# Designing a minibinder against a DUF5666 domain-containing protein

A surface that mixes hydrophobic side chains with arginine and lysine poses a chemical problem: a binder must cover the nonpolar groups without stripping the charges of water and leaving them unpaired. Here that surface belonged to a DUF5666 domain-containing protein from an unclassified Butyrivibrio. Every structure and outcome below was computed, and none was measured.

Target sequence: MIICGRVEGKIIVADNTVMYNVLQGQEKHHVRSVGRQAAKDAIFLREGQSIEVQGSTEDKMLLAQESKIDIRRIKSGE

Starting 79-residue minibinder: SSEEEEEEESSFLESENAQEVYEALKEAIEELREYYKESGDKEIFLEFLERIKKFYRRQAKYFSEEQIEELERMFEEAQ

Predicted complex (target, then binder):
């Protein structure tokens, strides 16, 4: 499953896990990552950021296997 | 008051995962350097370099001396 959207809300980093939400249109996706991906997410994720996440659905959450994080500037007012 | 409240990083790394986190830090530095080479955006580069350093400092007690030396060398070369 692949989703594309913007990171919405607070990014939670705990217990070798990163959890966050991705807003795609009006759909809110709950995403988590673990291990090496979580370390990269802890570093690069920011609220409001464009992201593409590929993963598998587990317990109504998306377990991220790979993420394309757009680290370019987040423009205000758009 | 000047107190810091950053609860999300207090228990991230366990000793079992130290090697994976070390490799992730190296990869993050390399990816950020490639981004800078392609974009020329020094402000984004410096912002995320500081985020990598902050994350590293919280995890450093779990790394070997050799891993620390390598990461510190990479930080110096990136600046």
């Amino acid at each position: 499953m692949i989703i594309c959207g913007r990171v919405e809300g607070k990014i939670i980093v705990a217990d070798n896990t990163v959890m966050y939400n991705v807003l795609q249109g009006q759909e809110k996706h709950h995403v988590r990552s673990v291990g090496r991906q979580a370390a990269k997410d802890a570093i690069f994720l920011r609220e409001g950021q464009s992201i593409e996440v590929q993963g598998s659905t587990e317990d109504k959450m998306l377990l991220a296997q790979e993420s394309k994080i757009d680290i370019r500037r987040i423009k205000s007012g758009e | 008051s000047s107190e810091e409240e950053e609860e999300e990083e207090s228990s991230f790394l366990e000793s079992e995962n130290a090697q994976e986190v070390y490799e992730a830090l190296k990869e993050a530095i390399e990816e950020l350097r490639e981004y800078y080479k392609e974009s020329g955006d020094k402000e984004i580069f410096l912002e995320f370099l500081e985020r990598i350093k902050k994350f590293y400092r919280r995890q450093a007690k779990y790394f070997s001396e050799e891993q620390i030396e390598e990461l510190e060398r990479m930080f110096e070369e990136a600046q």

Each round mutated the binder, working from the best design so far and being compared with it.

## Round 1: N17F and E27K

Binder loop residue N17 grazed target N16, while E27, in helix 2, formed salt bridges with target R36 and K40. Predicted binding was reduced. F17 packed against N16, but K27 had no lasting contact and binder E31 lost its bridge to K40. Charge repulsion probably contributed.

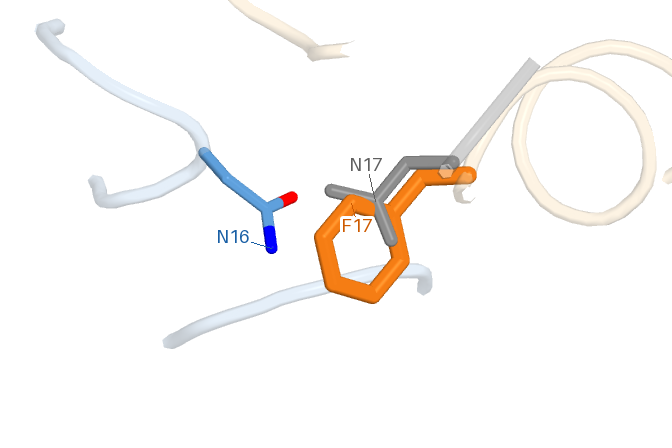
N17F beside target N16, with the old side chain gray, the new one orange and the target blue. Here and below, any dashes link polar atoms that lie close in one sampled model; some don't hold up in repeat predictions, and the text doesn't count them.

## Round 2: E20G and F48Y

E20, in helix 2, brushed target G35 and R36; F48, in helix 3, lay against target F44, R46 and I71. The pair underperformed in silico. Y48 only skimmed the target, and binder D41 and E47 lost their salt bridges. Poor seating of tyrosine or loosening of the helix by glycine could have been responsible.

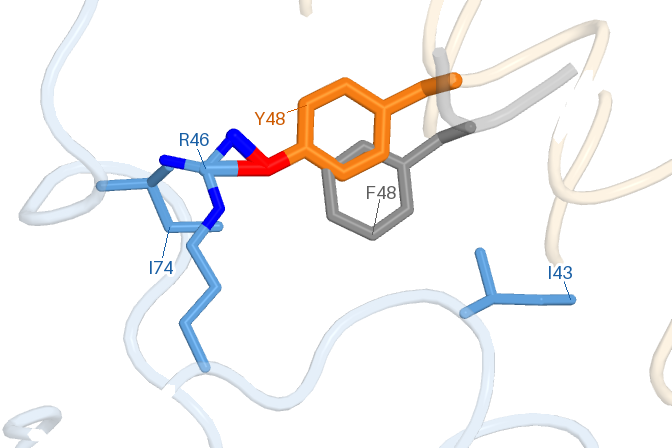
F48Y near target I43, R46 and I74, with the old binder superimposed on the new pose.

## Round 3: F12Q and A28L

Loop residue F12 covered target N16, A38 and A39, and A28, in helix 2, met target F44. This variant came out behind in the prediction. Q12 disengaged, L28 reached target K40, I43 and F44, and the binder shifted, suggesting lost aromatic packing, crowding by leucine, or both.

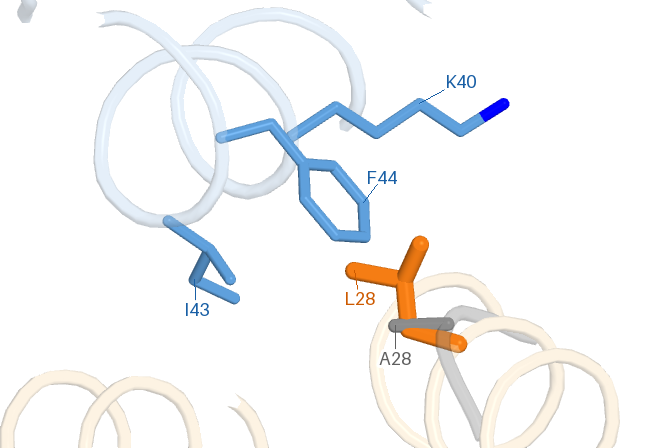
A28L among target K40, I43 and F44.

## Round 4: E8A and N17V

E8, in helix 1, had no stable target contact, and N17 lightly touched target N16. The mutations were predicted to be deleterious. Neither new residue engaged, and binder D41 lost its bridge to target R73. Valine may have suited the loop poorly.

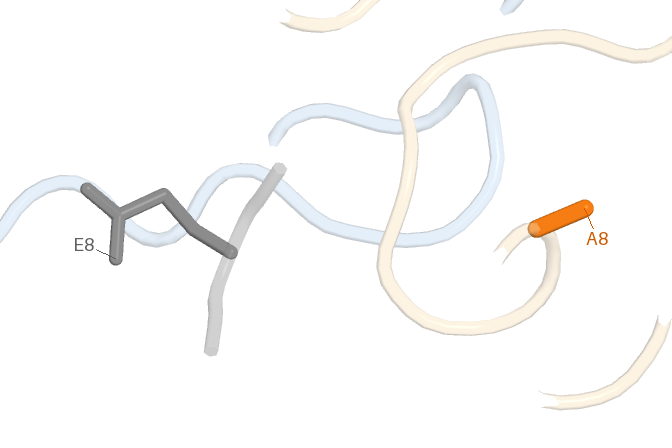
E8A, with the old binder overlaid on the new pose and no target residue nearby.

## Round 5: E27D and D41N

E27 paired with target R36 and K40, and loop residue D41 with target R73. Predicted binding was greatly reduced. D27 kept both bridges, N41 made none, and helix 3 lost some packing. The missing charge was a plausible cause, although the shorter aspartate may also have strained the fit.

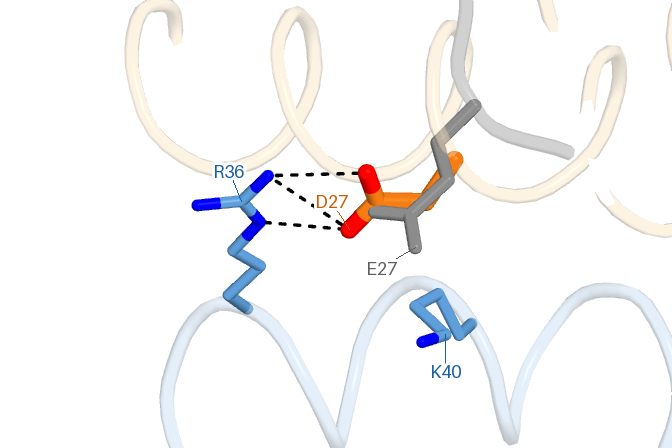
E27D with target R36 and K40.

## Round 6: E9D and E20F

E9, in helix 1, lacked a steady target partner, while E20 grazed target G35 and R36. The combination was predicted to be harmful. F20 packed against both residues and D9 remained unengaged, so the contacts did not explain the loss.

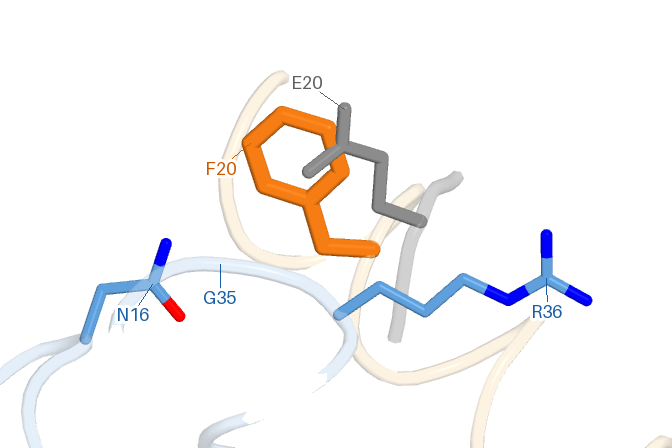
E20F near target N16, G35 and R36.

## Round 7: F12W and R51Y

F12 rested on target N16, A38 and A39, and R51, in helix 3, hydrogen-bonded to the backbone of target I43 and L45. The variant came out far behind in the prediction and could not be placed reliably. Tryptophan may have been too large, or tyrosine unable to replace arginine's multiple hydrogen-bond donors.

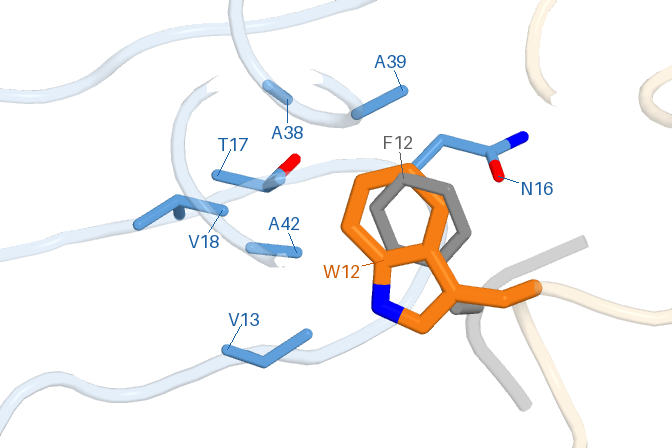
F12W with target V13, N16, T17, V18, A38, A39 and A42.

## Round 8: E23K and L32V

In helix 2, E23 formed a salt bridge with target R36, and L32 just reached target I71. Together the mutations underperformed in silico. V32 met target F44, but the bridge to R36 disappeared, as did that from binder D41 to target R73. Lysine facing arginine was probably unfavorable.

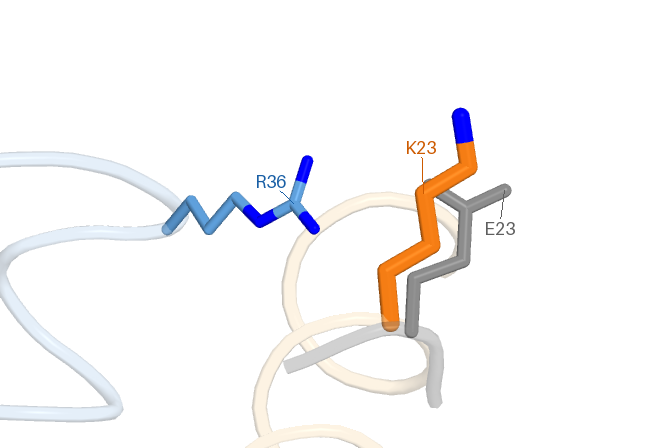
E23K beside target R36.

## Round 9: A24G and K54L

A24, in helix 2, skimmed target R36, A39 and K40; K54, in helix 3, had no persistent target contact. Predicted binding was improved, and both mutations were carried forward. Neither position gained contacts, but binder E20 now packed against target G35, and binder E27 against target R36. Glycine may have allowed a closer approach, or leucine stabilized the binder.

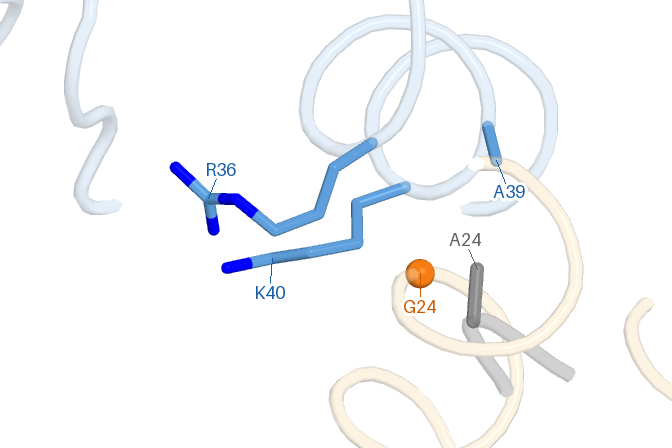
A24G facing target R36, A39 and K40.

## Round 10: F12M and E31P

In the updated model, F12 had no stable target contact, while E31, in helix 2, paired with target K40. These changes were predicted to be strongly deleterious. Neither replacement engaged the target, and the binder moved. Proline removed a charge and, lacking a backbone NH, probably distorted the helix.

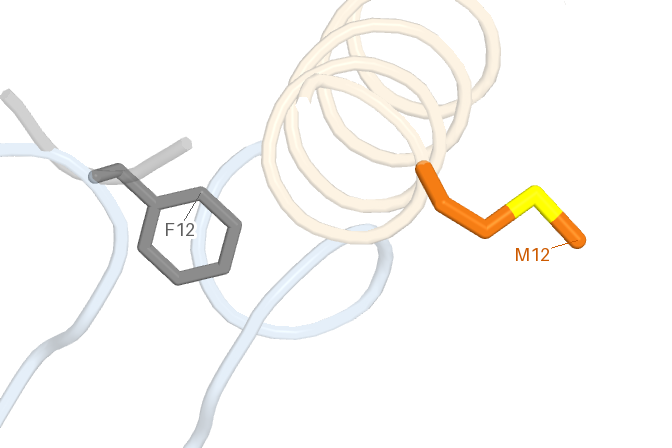
F12M, with the old binder overlaid on the new pose and no target residue within range.

## Round 11: E47F and F48Y

E47, in helix 3, formed a salt bridge with target R46, and F48 contacted target F44, R46 and I71. The pair outperformed the best design so far in silico and was retained. F47 lay against R46, while Y48 packed against F44 and I71 and hydrogen-bonded to target Q49.

An aromatic ring can stack on arginine, which may have compensated for the lost bridge. Tyrosine had seated poorly in round 2, so its fit apparently depended on the surrounding sequence.

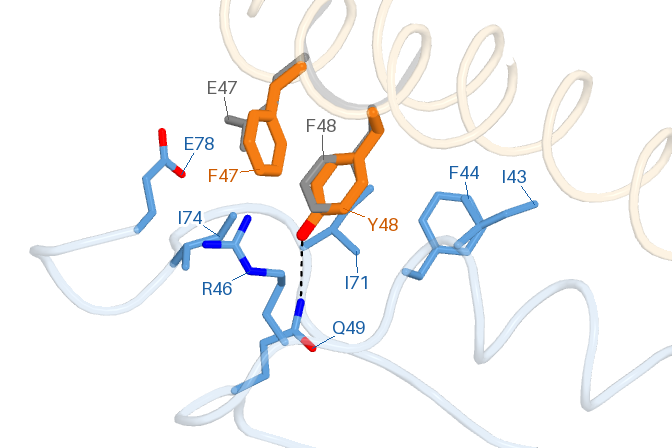
F48Y and E47F with target I43, F44, R46, Q49, I71, I74 and E78.

## Round 12: N17H and V21Q

N17 now packed against and hydrogen-bonded to target N16; V21, in helix 2, brushed target N16 and A39. Predicted binding was essentially unchanged, and the pair was not kept. H17 preserved the packing while Q21 supplied the hydrogen bond, perhaps an even exchange.

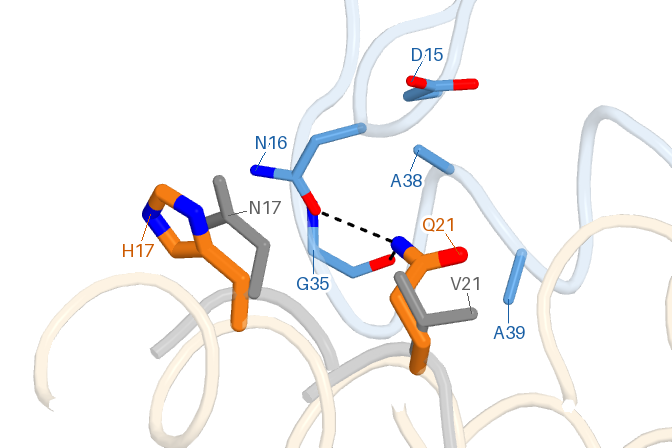
V21Q and N17H near target D15, N16, G35, A38 and A39.

## Round 13: A28L and Y35H

A28 touched target F44, and Y35, further along helix 2, lay against target I71 and R72. The mutations were predicted to be very harmful, and no dependable binding arrangement emerged. As in round 3, leucine may have crowded the interface, though losing tyrosine's packing could also have mattered.

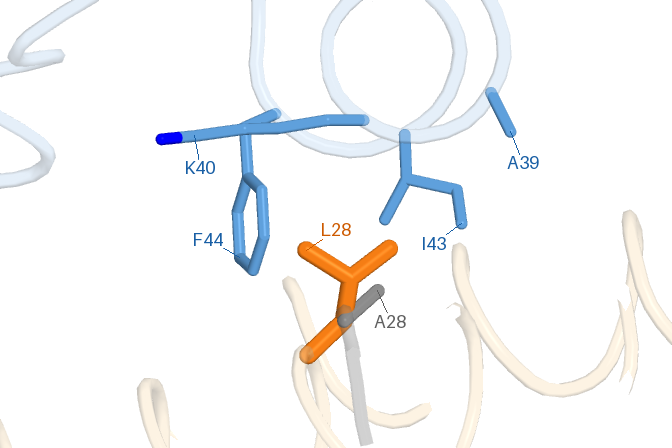
A28L with target A39, K40, I43 and F44.

## Round 14: E20K and E31M

E20 rested against target G35, and E31 paired with target K40. The design came out behind in the prediction. K20 still touched G35, M31 met target F44, and binder Y48 lost its bond to target Q49. The added nonpolar contact seemingly did not offset the polar losses.

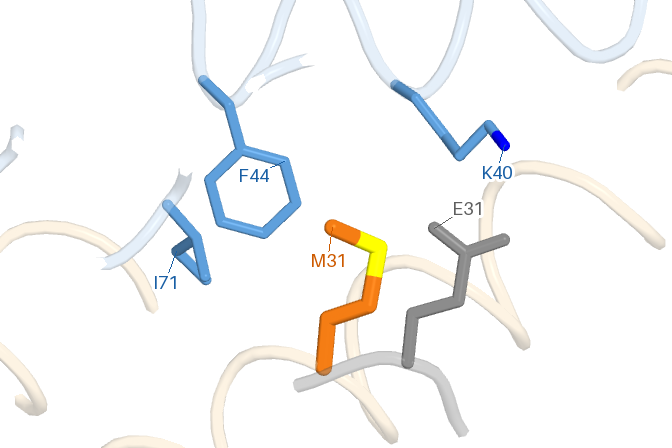
E31M near target K40, F44 and I71.

## Round 15: E9F and V21T

E9 made no lasting target contact, and V21 only grazed target N16 and A39. The changes were predicted to be beneficial and were kept. F9 covered target A42, T21 hydrogen-bonded to N16, and binder E43 and I44 regained contact with target R73. Either the extra hydrophobic coverage or threonine's hydroxyl could have supplied the gain.

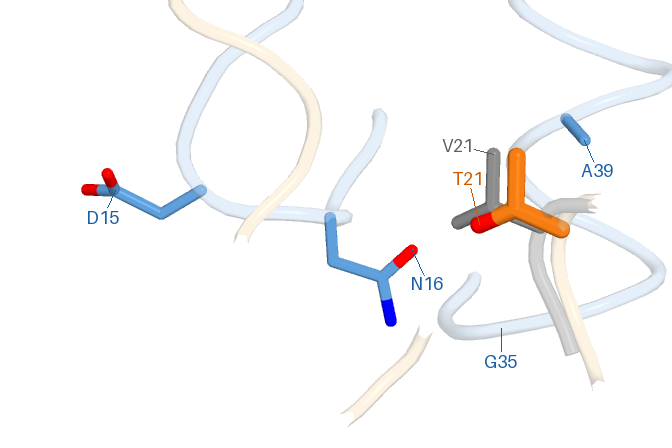
V21T beside target D15, N16, G35 and A39.

## Round 16: N17G and E30V

N17 lay against target N16, whereas E30, in helix 2, had no regular target partner. Predicted binding was reduced. Neither new residue held a contact; glycine removed the packing side chain and may have made the loop too flexible.

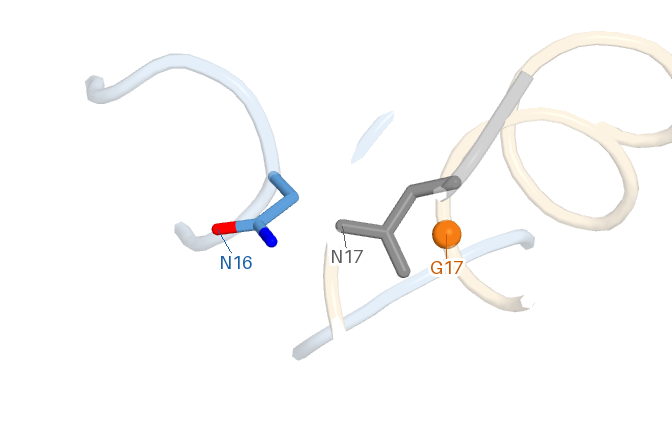
N17G next to target N16.

## Round 17: F12Y and E31L

By now F12 nestled against target V13, N16, A38 and A39, with a backbone-to-backbone hydrogen bond to N16. E31 bridged to target K40. The variant underperformed severely in silico. Y12 disengaged, and L31 traded the salt bridge for contact with target F44. Both losses plausibly contributed.

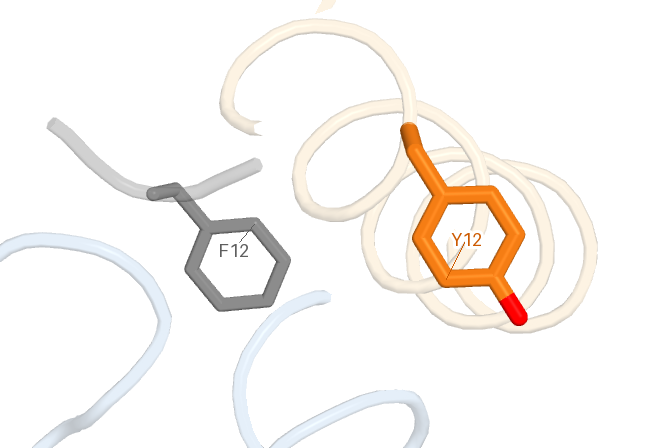
F12Y, with the old binder superimposed on the new pose and no target residue close enough to draw.

## Round 18: F12Y and L25A

F12 held the same contacts, and L25, in helix 2, brushed target A39 and I43. Predicted binding was sharply reduced. A25 kept those light contacts, but Y12 again disengaged. The repetition suggested that tyrosine's hydroxyl was poorly accommodated, although F12Y was never tested alone.

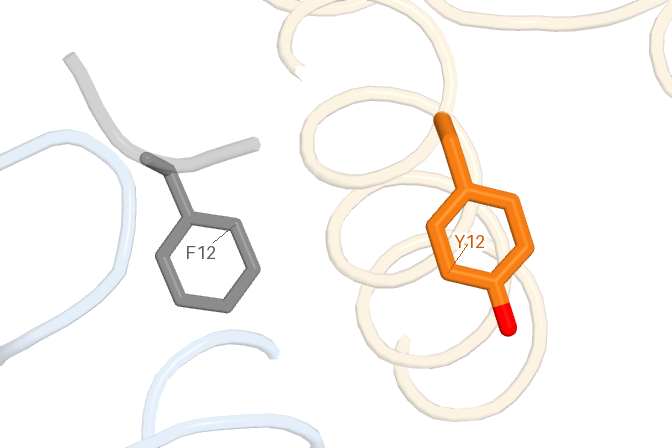
F12Y, with no target residue nearby and the old binder laid over the new pose.

## The resulting design

The best design overall, from round 15, carried E9F, V21T, A24G, E47F, F48Y and K54L. It came out far ahead of the start in the prediction, with a confidently modelled interface.

Final sequence: SSEEEEEEFSSFLESENAQETYEGLKEAIEELREYYKESGDKEIFLFYLERIKLFYRRQAKYFSEEQIEELERMFEEAQ

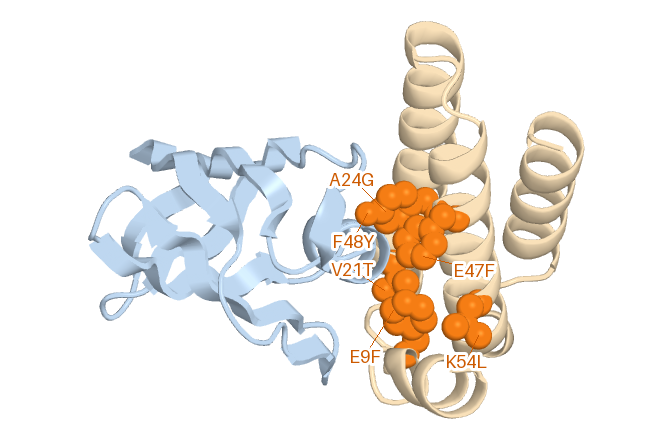
The final complex, with the target pale blue, the binder pale orange and the mutated side chains as orange spheres.

## What the target asks of a binder

The predictions favored hydrophobic coverage of the target helix from A38 to F44, supplied by binder F9, F12, A28, L32, Y48, I52 and F55, with binder Y35 and I44 covering target I71. Around this, they favored acids facing the target's basic residues: binder E27 at R36 and K40, E31 at K40, and D41 and E43 at R73. Target R46 accepted the binder's aromatic pair F47 and Y48.

Hydrogen bonds completed the modelled fit. Binder T21 reached target N16, binder Y48 reached target Q49, and binder R51 and the backbone of S11 and F12 engaged the target backbone.

Because mutations came in pairs, individual preferences remain inferences. The predictions favored phenylalanine at binder position 12, small residues at 24 and 28, and a polar side chain at 17. They disfavored designs that removed or reversed the negative charges at 20, 23, 27, 31 or 41, replaced R51, or put proline in helix 2.